A histidine sits on one of the helices of our target, an HxlR family transcriptional regulator from Actinomycetes, offering a ring that can both pack and hydrogen-bond. The site around it includes a phenylalanine, several positively charged side chains and a loop with two consecutive prolines.

The target sequence: MPEVSEDVGAVANSVFTNIANKWALLIIETLGTETLRFGQIKARINGVSHKMLAQTLRNLERDGIVDRTPYATVPPRVDYGLTEAGRELQQTVHGICHWTRSHLDHIEAARQRFDSAGG

The starting design, an 86-residue minibinder: SREKTIAAIRELYNLVVEFLKRQGDFETVERLEKYEGLIPYLLEEYGDKAVRSVINKFKNGKISSKEIRAIAKSFLENFDDMAKDQ

At the start, the binder's second helix lies against target Phe38 and His50, while its third and fourth helices meet the target loop from Ala72 to Pro76. Every structure and binding verdict here comes from computation rather than measurement. Each candidate makes substitutions in the working design, meaning the best binder so far.

## Candidate 1: positions 44 and 78

Problem: After changing glutamate 44 to leucine and asparagine 78 to glutamate, does the binder attach better?

Solution: No, it is predicted to attach less well. Binder Glu44, on helix 2, packs against target Phe38 and Ala54, forms a salt bridge with Arg58 and hydrogen-bonds to Tyr80. Binder Asn78, on helix 4, only grazes target Arg37. The variant cannot be placed reliably, so its contacts are unknown and neither substitution can be singled out.

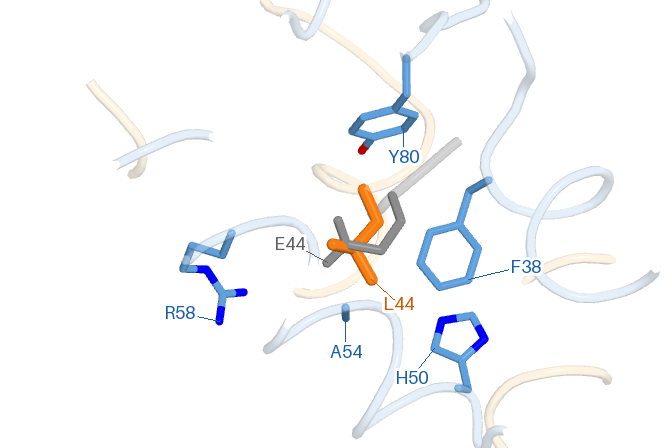
Glutamate 44 to leucine, with the old side chain gray, the new one orange, and target Phe38, His50, Ala54, Arg58 and Tyr80 blue. The close-ups each come from a single predicted structure, whose polar contacts are dashed; the text counts only contacts that most of the models share.

## Candidate 2: position 41

Problem: Does the tyrosine 41 to phenylalanine variant outperform the working design at binding?

Solution: No, they are predicted to perform alike. Either ring on helix 2 rests against target His50, and the backbone hydrogen bond to that residue remains. The tyrosine hydroxyl appears dispensable.

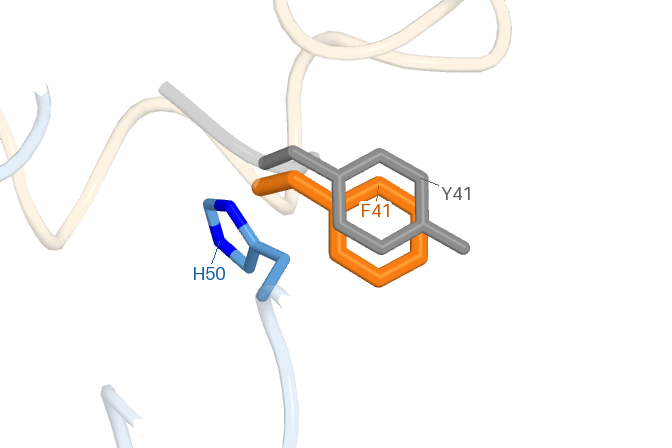
Tyrosine 41 to phenylalanine, beside target His50.

## Candidate 3: position 44

Problem: Is glutamate 44 to glutamine expected to increase affinity?

Solution: No, little change is expected. Glutamine, similar in shape but neutral, keeps the packing with target Phe38 and Ala54 and the hydrogen bonds to Tyr80. It loses the salt bridge to target Arg58, which suggests that this charge pair contributes little.

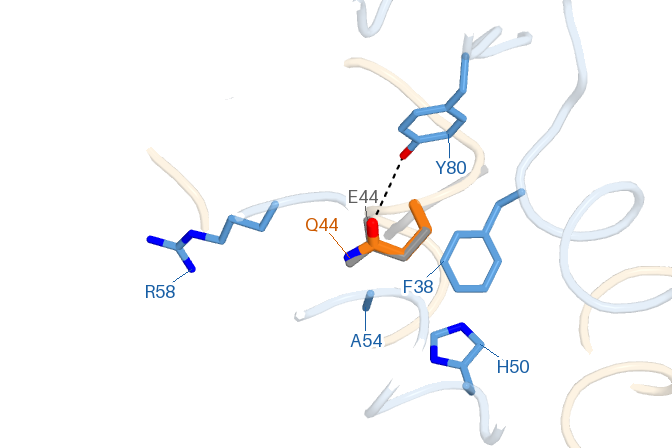
Glutamate 44 to glutamine, among target Phe38, Ala54, Arg58 and Tyr80.

## Candidate 4: positions 41 and 78

Problem: Could tyrosine 41 to phenylalanine plus asparagine 78 to tyrosine give a tighter hold?

Solution: No, the modelled hold stays similar. Binder Phe41 again preserves the contacts with target His50. Binder Tyr78, despite its size, only brushes target Arg37, as the asparagine does.

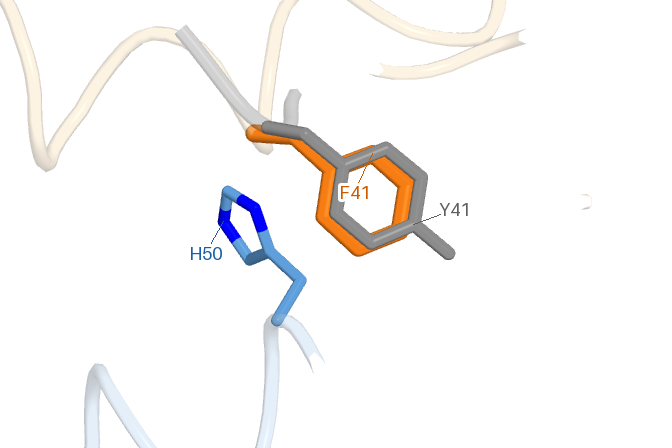
Tyrosine 41 to phenylalanine, next to target His50.

## Candidate 5: position 44

Problem: Is binding diminished in the glutamate 44 to proline variant?

Solution: No, predicted binding is enhanced, and this becomes the working design. Proline gives up contact with target Ala54, the salt bridge to Arg58 and the side-chain hydrogen bond to Tyr80. It keeps the backbone bond to Tyr80 and now nestles against both Phe38 and His50. Its compact, rigid ring may fit these aromatic target residues better than a longer, flexible side chain does.

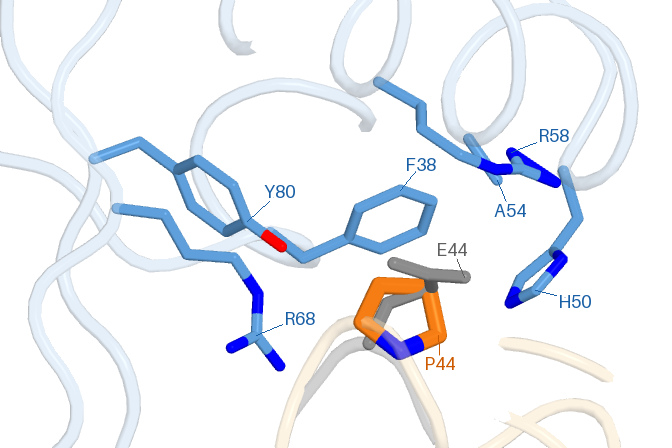
Glutamate 44 to proline, with target Phe38, His50, Arg58 and Tyr80.

## Candidate 6: positions 46 and 50

Problem: If we changed tyrosine 46 to methionine and alanine 50 to leucine, would binding suffer?

Solution: Yes, predicted binding would suffer badly. In the working design, loop residue Tyr46 lies against target Pro76 and makes a backbone hydrogen bond to Arg68, while binder Ala50, on helix 3, meets target Ala72. No dependable model of the new complex emerges. Losing the ring or crowding the alanine's space could each be responsible.

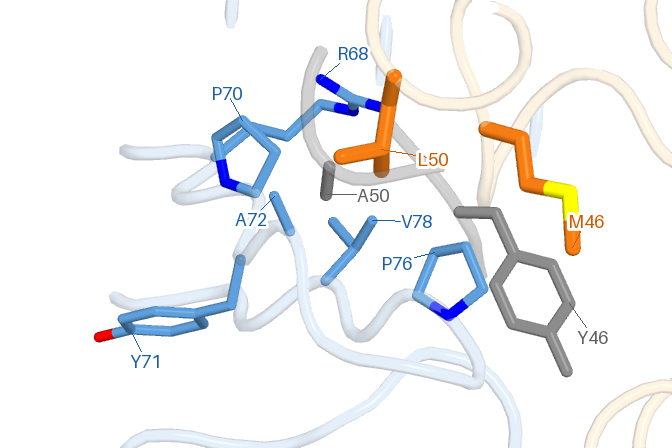
Tyrosine 46 to methionine and alanine 50 to leucine, near target Arg68, Ala72 and Pro76.

## Candidate 7: position 45

Problem: After changing glutamate 45 to tyrosine, does the binder attach better than before?

Solution: Yes, it is predicted to attach far better, and Tyr45 joins Pro44 in the working design. On helix 2, the glutamate touches target Phe38 and hydrogen-bonds to the backbone of Gly39 and Val78. Tyrosine drops those bonds and packs against both Phe38 and His50, so an aromatic partner for these target rings is probably worth more. Elsewhere, binder Asp85 gains contact with target His50, while binder Leu12 and Val51 ease away from target Pro76.

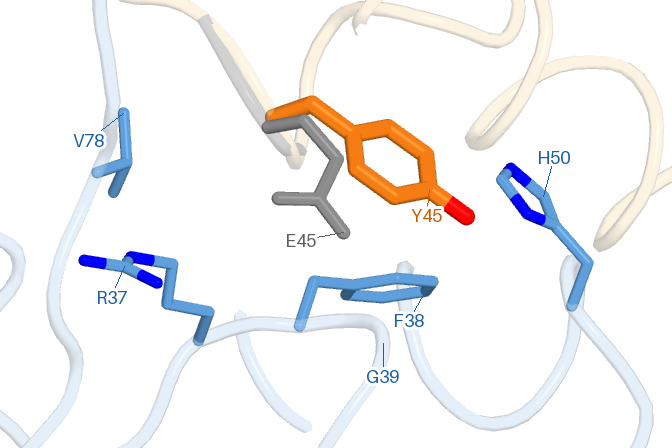
Glutamate 45 to tyrosine, with target Phe38, Gly39, His50 and Val78.

## Candidate 8: position 43

Problem: Does the leucine 43 to aspartate variant outperform the working design?

Solution: No, their computed binding is alike, so leucine stays. Aspartate keeps this helix 2 position's backbone hydrogen bond to target Arg68 and adds a salt bridge to target Arg58, which loses its packing with binder Arg2. The cost of pulling water away from the charges may cancel their attraction.

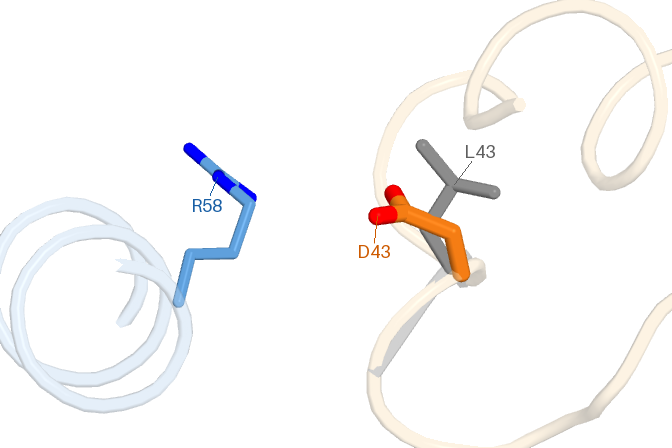
Leucine 43 to aspartate, beside target Arg58.

## Candidate 9: position 17

Problem: Is valine 17 to isoleucine expected to increase affinity?

Solution: No, essentially no change is expected. Neither side chain makes lasting contact with the target from this spot on helix 1.

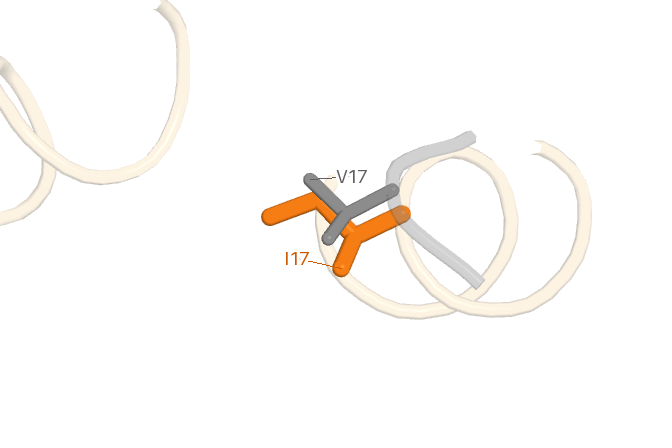
Valine 17 to isoleucine, with no target residue close enough to draw.

## Candidate 10: position 51

Problem: Could valine 51 to tryptophan give the binder a tighter hold?

Solution: No, the predicted hold is far looser. On helix 3, valine only skims target Pro76, whereas tryptophan presses against it. Binder Tyr46 and Lys49 gain packing with target Pro75 and Pro70 respectively, and binder Asp48 pairs with target Arg68. However, binder Leu43 and Tyr46 lose their backbone hydrogen bonds to that arginine, and binder Ala50 leaves target Tyr71. The bulky ring seems to lever the binder into a poorer fit.

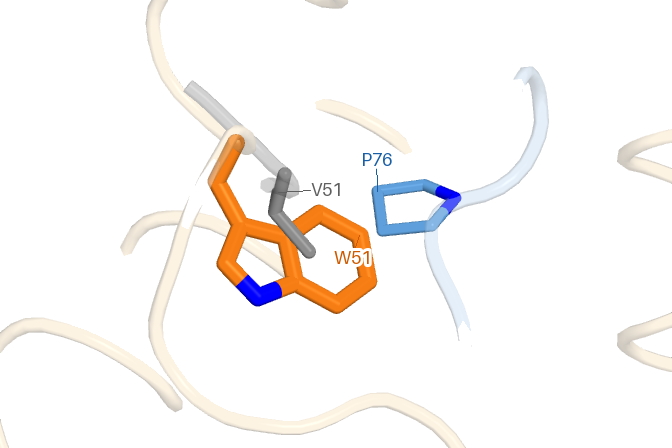
Valine 51 to tryptophan, beside target Pro76.

## Candidate 11: positions 53 and 82

Problem: Is binding diminished with serine 53 to isoleucine and methionine 82 to valine?

Solution: No, computed binding is enhanced, and both substitutions are carried forward. On helix 3, serine hardly reaches target Ala72, while isoleucine settles against it, plausibly burying more nonpolar surface. On helix 4, valine retains methionine's contact with target His50. Binder Ala50 and Val51 also gain packing with target Pro70 and Pro76 respectively, and binder Asp81 forms a salt bridge to target Lys42. The credit belongs to the pair of substitutions.

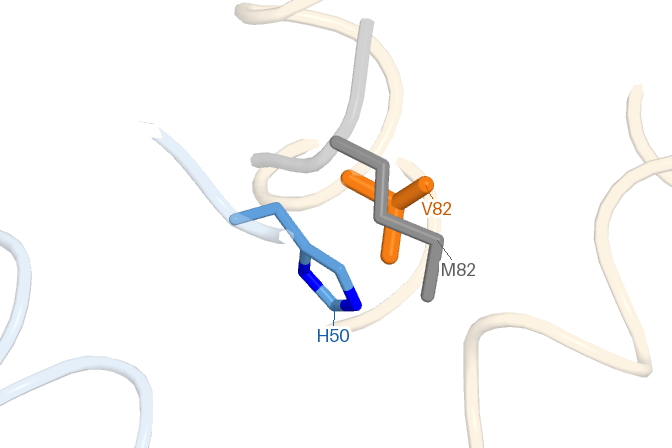
Methionine 82 to valine, beside target His50.

## Candidate 12: positions 67 and 74

Problem: If we changed glutamate 67 to serine and serine 74 to alanine, would binding suffer?

Solution: No, it is predicted to hold steady, and the working design is unchanged. Along helix 4, the shorter Ser67 nearly loses touch with target Val74, while Ala74 meets target Pro75 just as serine does. Binder Ala70 gains contact with that proline, and the bridge from binder Asp81 to target Lys42 disappears. These shifts may be minor or may offset each other.

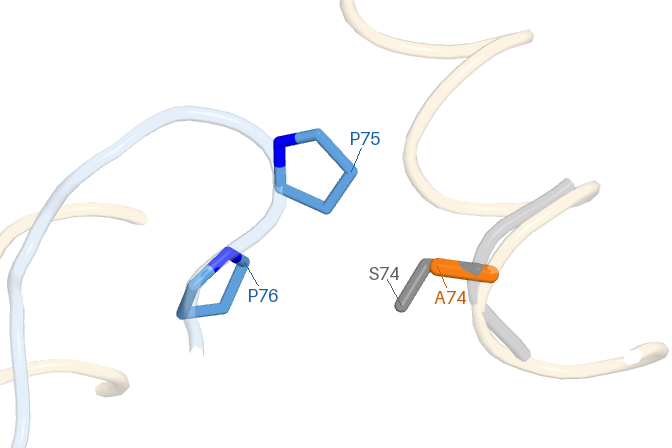
Serine 74 to alanine, near target Pro75 and Pro76.

## Candidate 13: position 70

Problem: Does the binder attach better after changing alanine 70 to leucine?

Solution: No, modelled attachment is about as before. From helix 4, alanine grazes target Pro75, and leucine makes only glancing contact with Val74 and Pro75. The position seems too peripheral for extra bulk to matter.

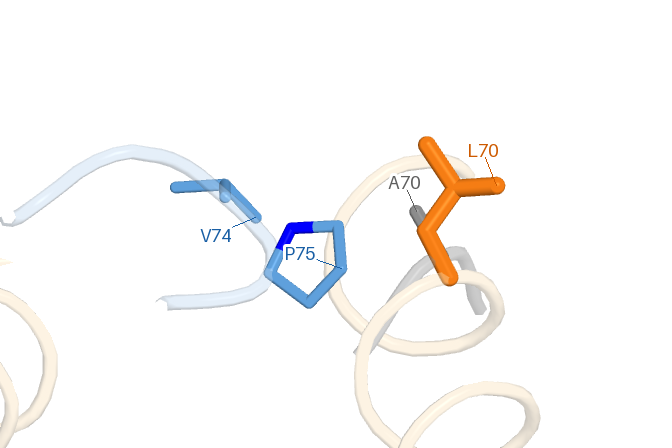
Alanine 70 to leucine, near target Val74 and Pro75.

## Candidate 14: positions 54 and 74

Problem: Does a variant with valine 54 to serine and serine 74 to isoleucine outperform the working design?

Solution: No, it is predicted to underperform by a wide margin. Binder Val54, on helix 3, sits against target Val74 and Pro76, whereas serine merely skirts them and Thr73. Binder Ile74 keeps the contact with target Pro75. Binder Lys57 and Ala70 pick up target Val74 and Pro75 respectively, but binder Ala50 loses target Pro70 and Tyr71. Lost nonpolar packing at position 54 is a plausible cause, though the larger Ile74 may contribute.

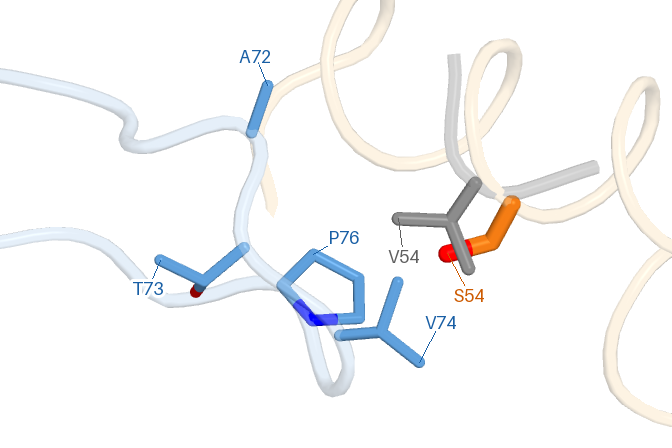
Valine 54 to serine, with target Ala72, Thr73, Val74 and Pro76.

## Candidate 15: position 82

Problem: Is valine 82 to serine expected to increase affinity?

Solution: No, similar affinity is expected, and valine stays. Serine retains only a trace of valine's contact with target His50, and binder Ala50 slips off target Pro70. Nonpolar packing at position 82 therefore looks optional.

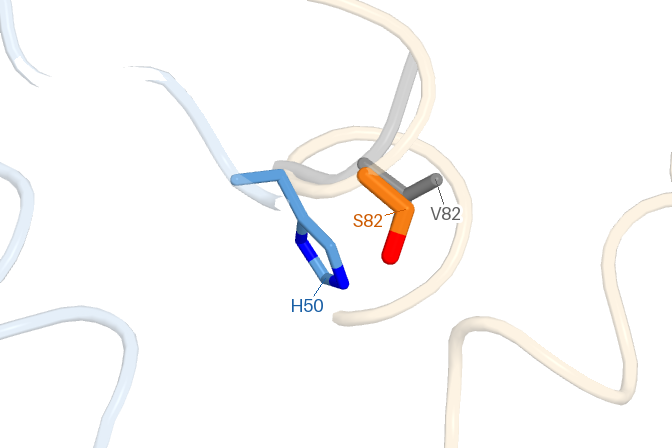
Valine 82 to serine, beside target His50.

## Candidate 16: positions 50 and 71

Problem: Could alanine 50 to leucine with isoleucine 71 to leucine tighten the hold?

Solution: No, the computed hold is much looser. Binder position 50 still meets target Pro70, Tyr71 and Ala72, and position 71, on helix 4, still meets target Val74 and Pro75, so the contacts do not explain the drop. Leu50 also appears in candidate 6, hinting at crowding, but it is never tested alone.

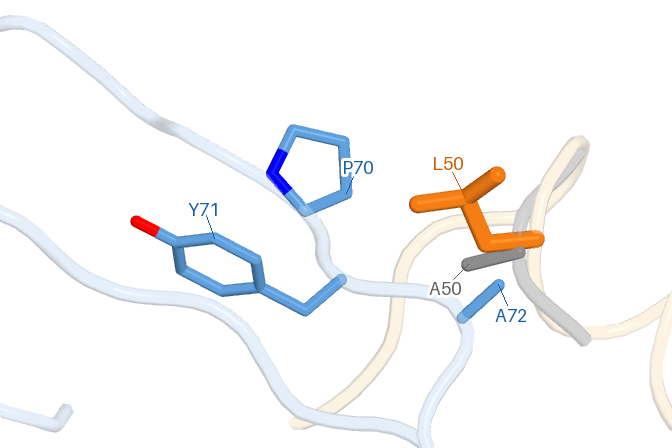
Alanine 50 to leucine, with target Pro70, Tyr71 and Ala72.

## What this target wants

The best design is candidate 11, predicted to bind far better than the start, with a confidently modelled interface. It carries glutamate 44 to proline, glutamate 45 to tyrosine, serine 53 to isoleucine and methionine 82 to valine.

Its sequence: SREKTIAAIRELYNLVVEFLKRQGDFETVERLEKYEGLIPYLLPYYGDKAVRIVINKFKNGKISSKEIRAIAKSFLENFDDVAKDQ

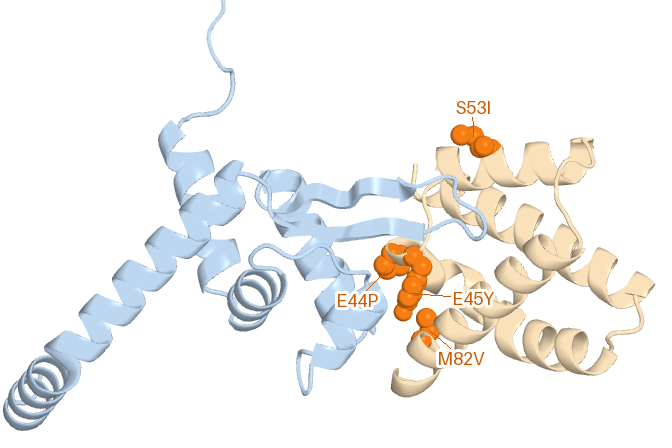
The final complex, with the target pale blue, the binder pale orange and side chains that differ from the start as orange spheres.

Above all, the predictions favor rings against target Phe38 and His50: proline at binder position 44 and tyrosine at 45, with either tyrosine or phenylalanine at 41 beside the histidine. They also appear to favor preserving the backbone hydrogen bonds from binder positions 43 and 46 to target Arg68.

Along target Pro70 to Pro76, the favored binder surface is largely nonpolar and closely fitted: Tyr46, a small Ala50, and branched Val51, Ile53, Val54 and Ile71, although most of this evidence comes from paired substitutions. Binder positions 17, 67, 70 and 82 look more forgiving, and salt bridges to target Arg58 bring no evident gain. The predictions argue against tryptophan at binder position 51 and, less conclusively, against leucine at 44 or 50 and a small polar residue at 54.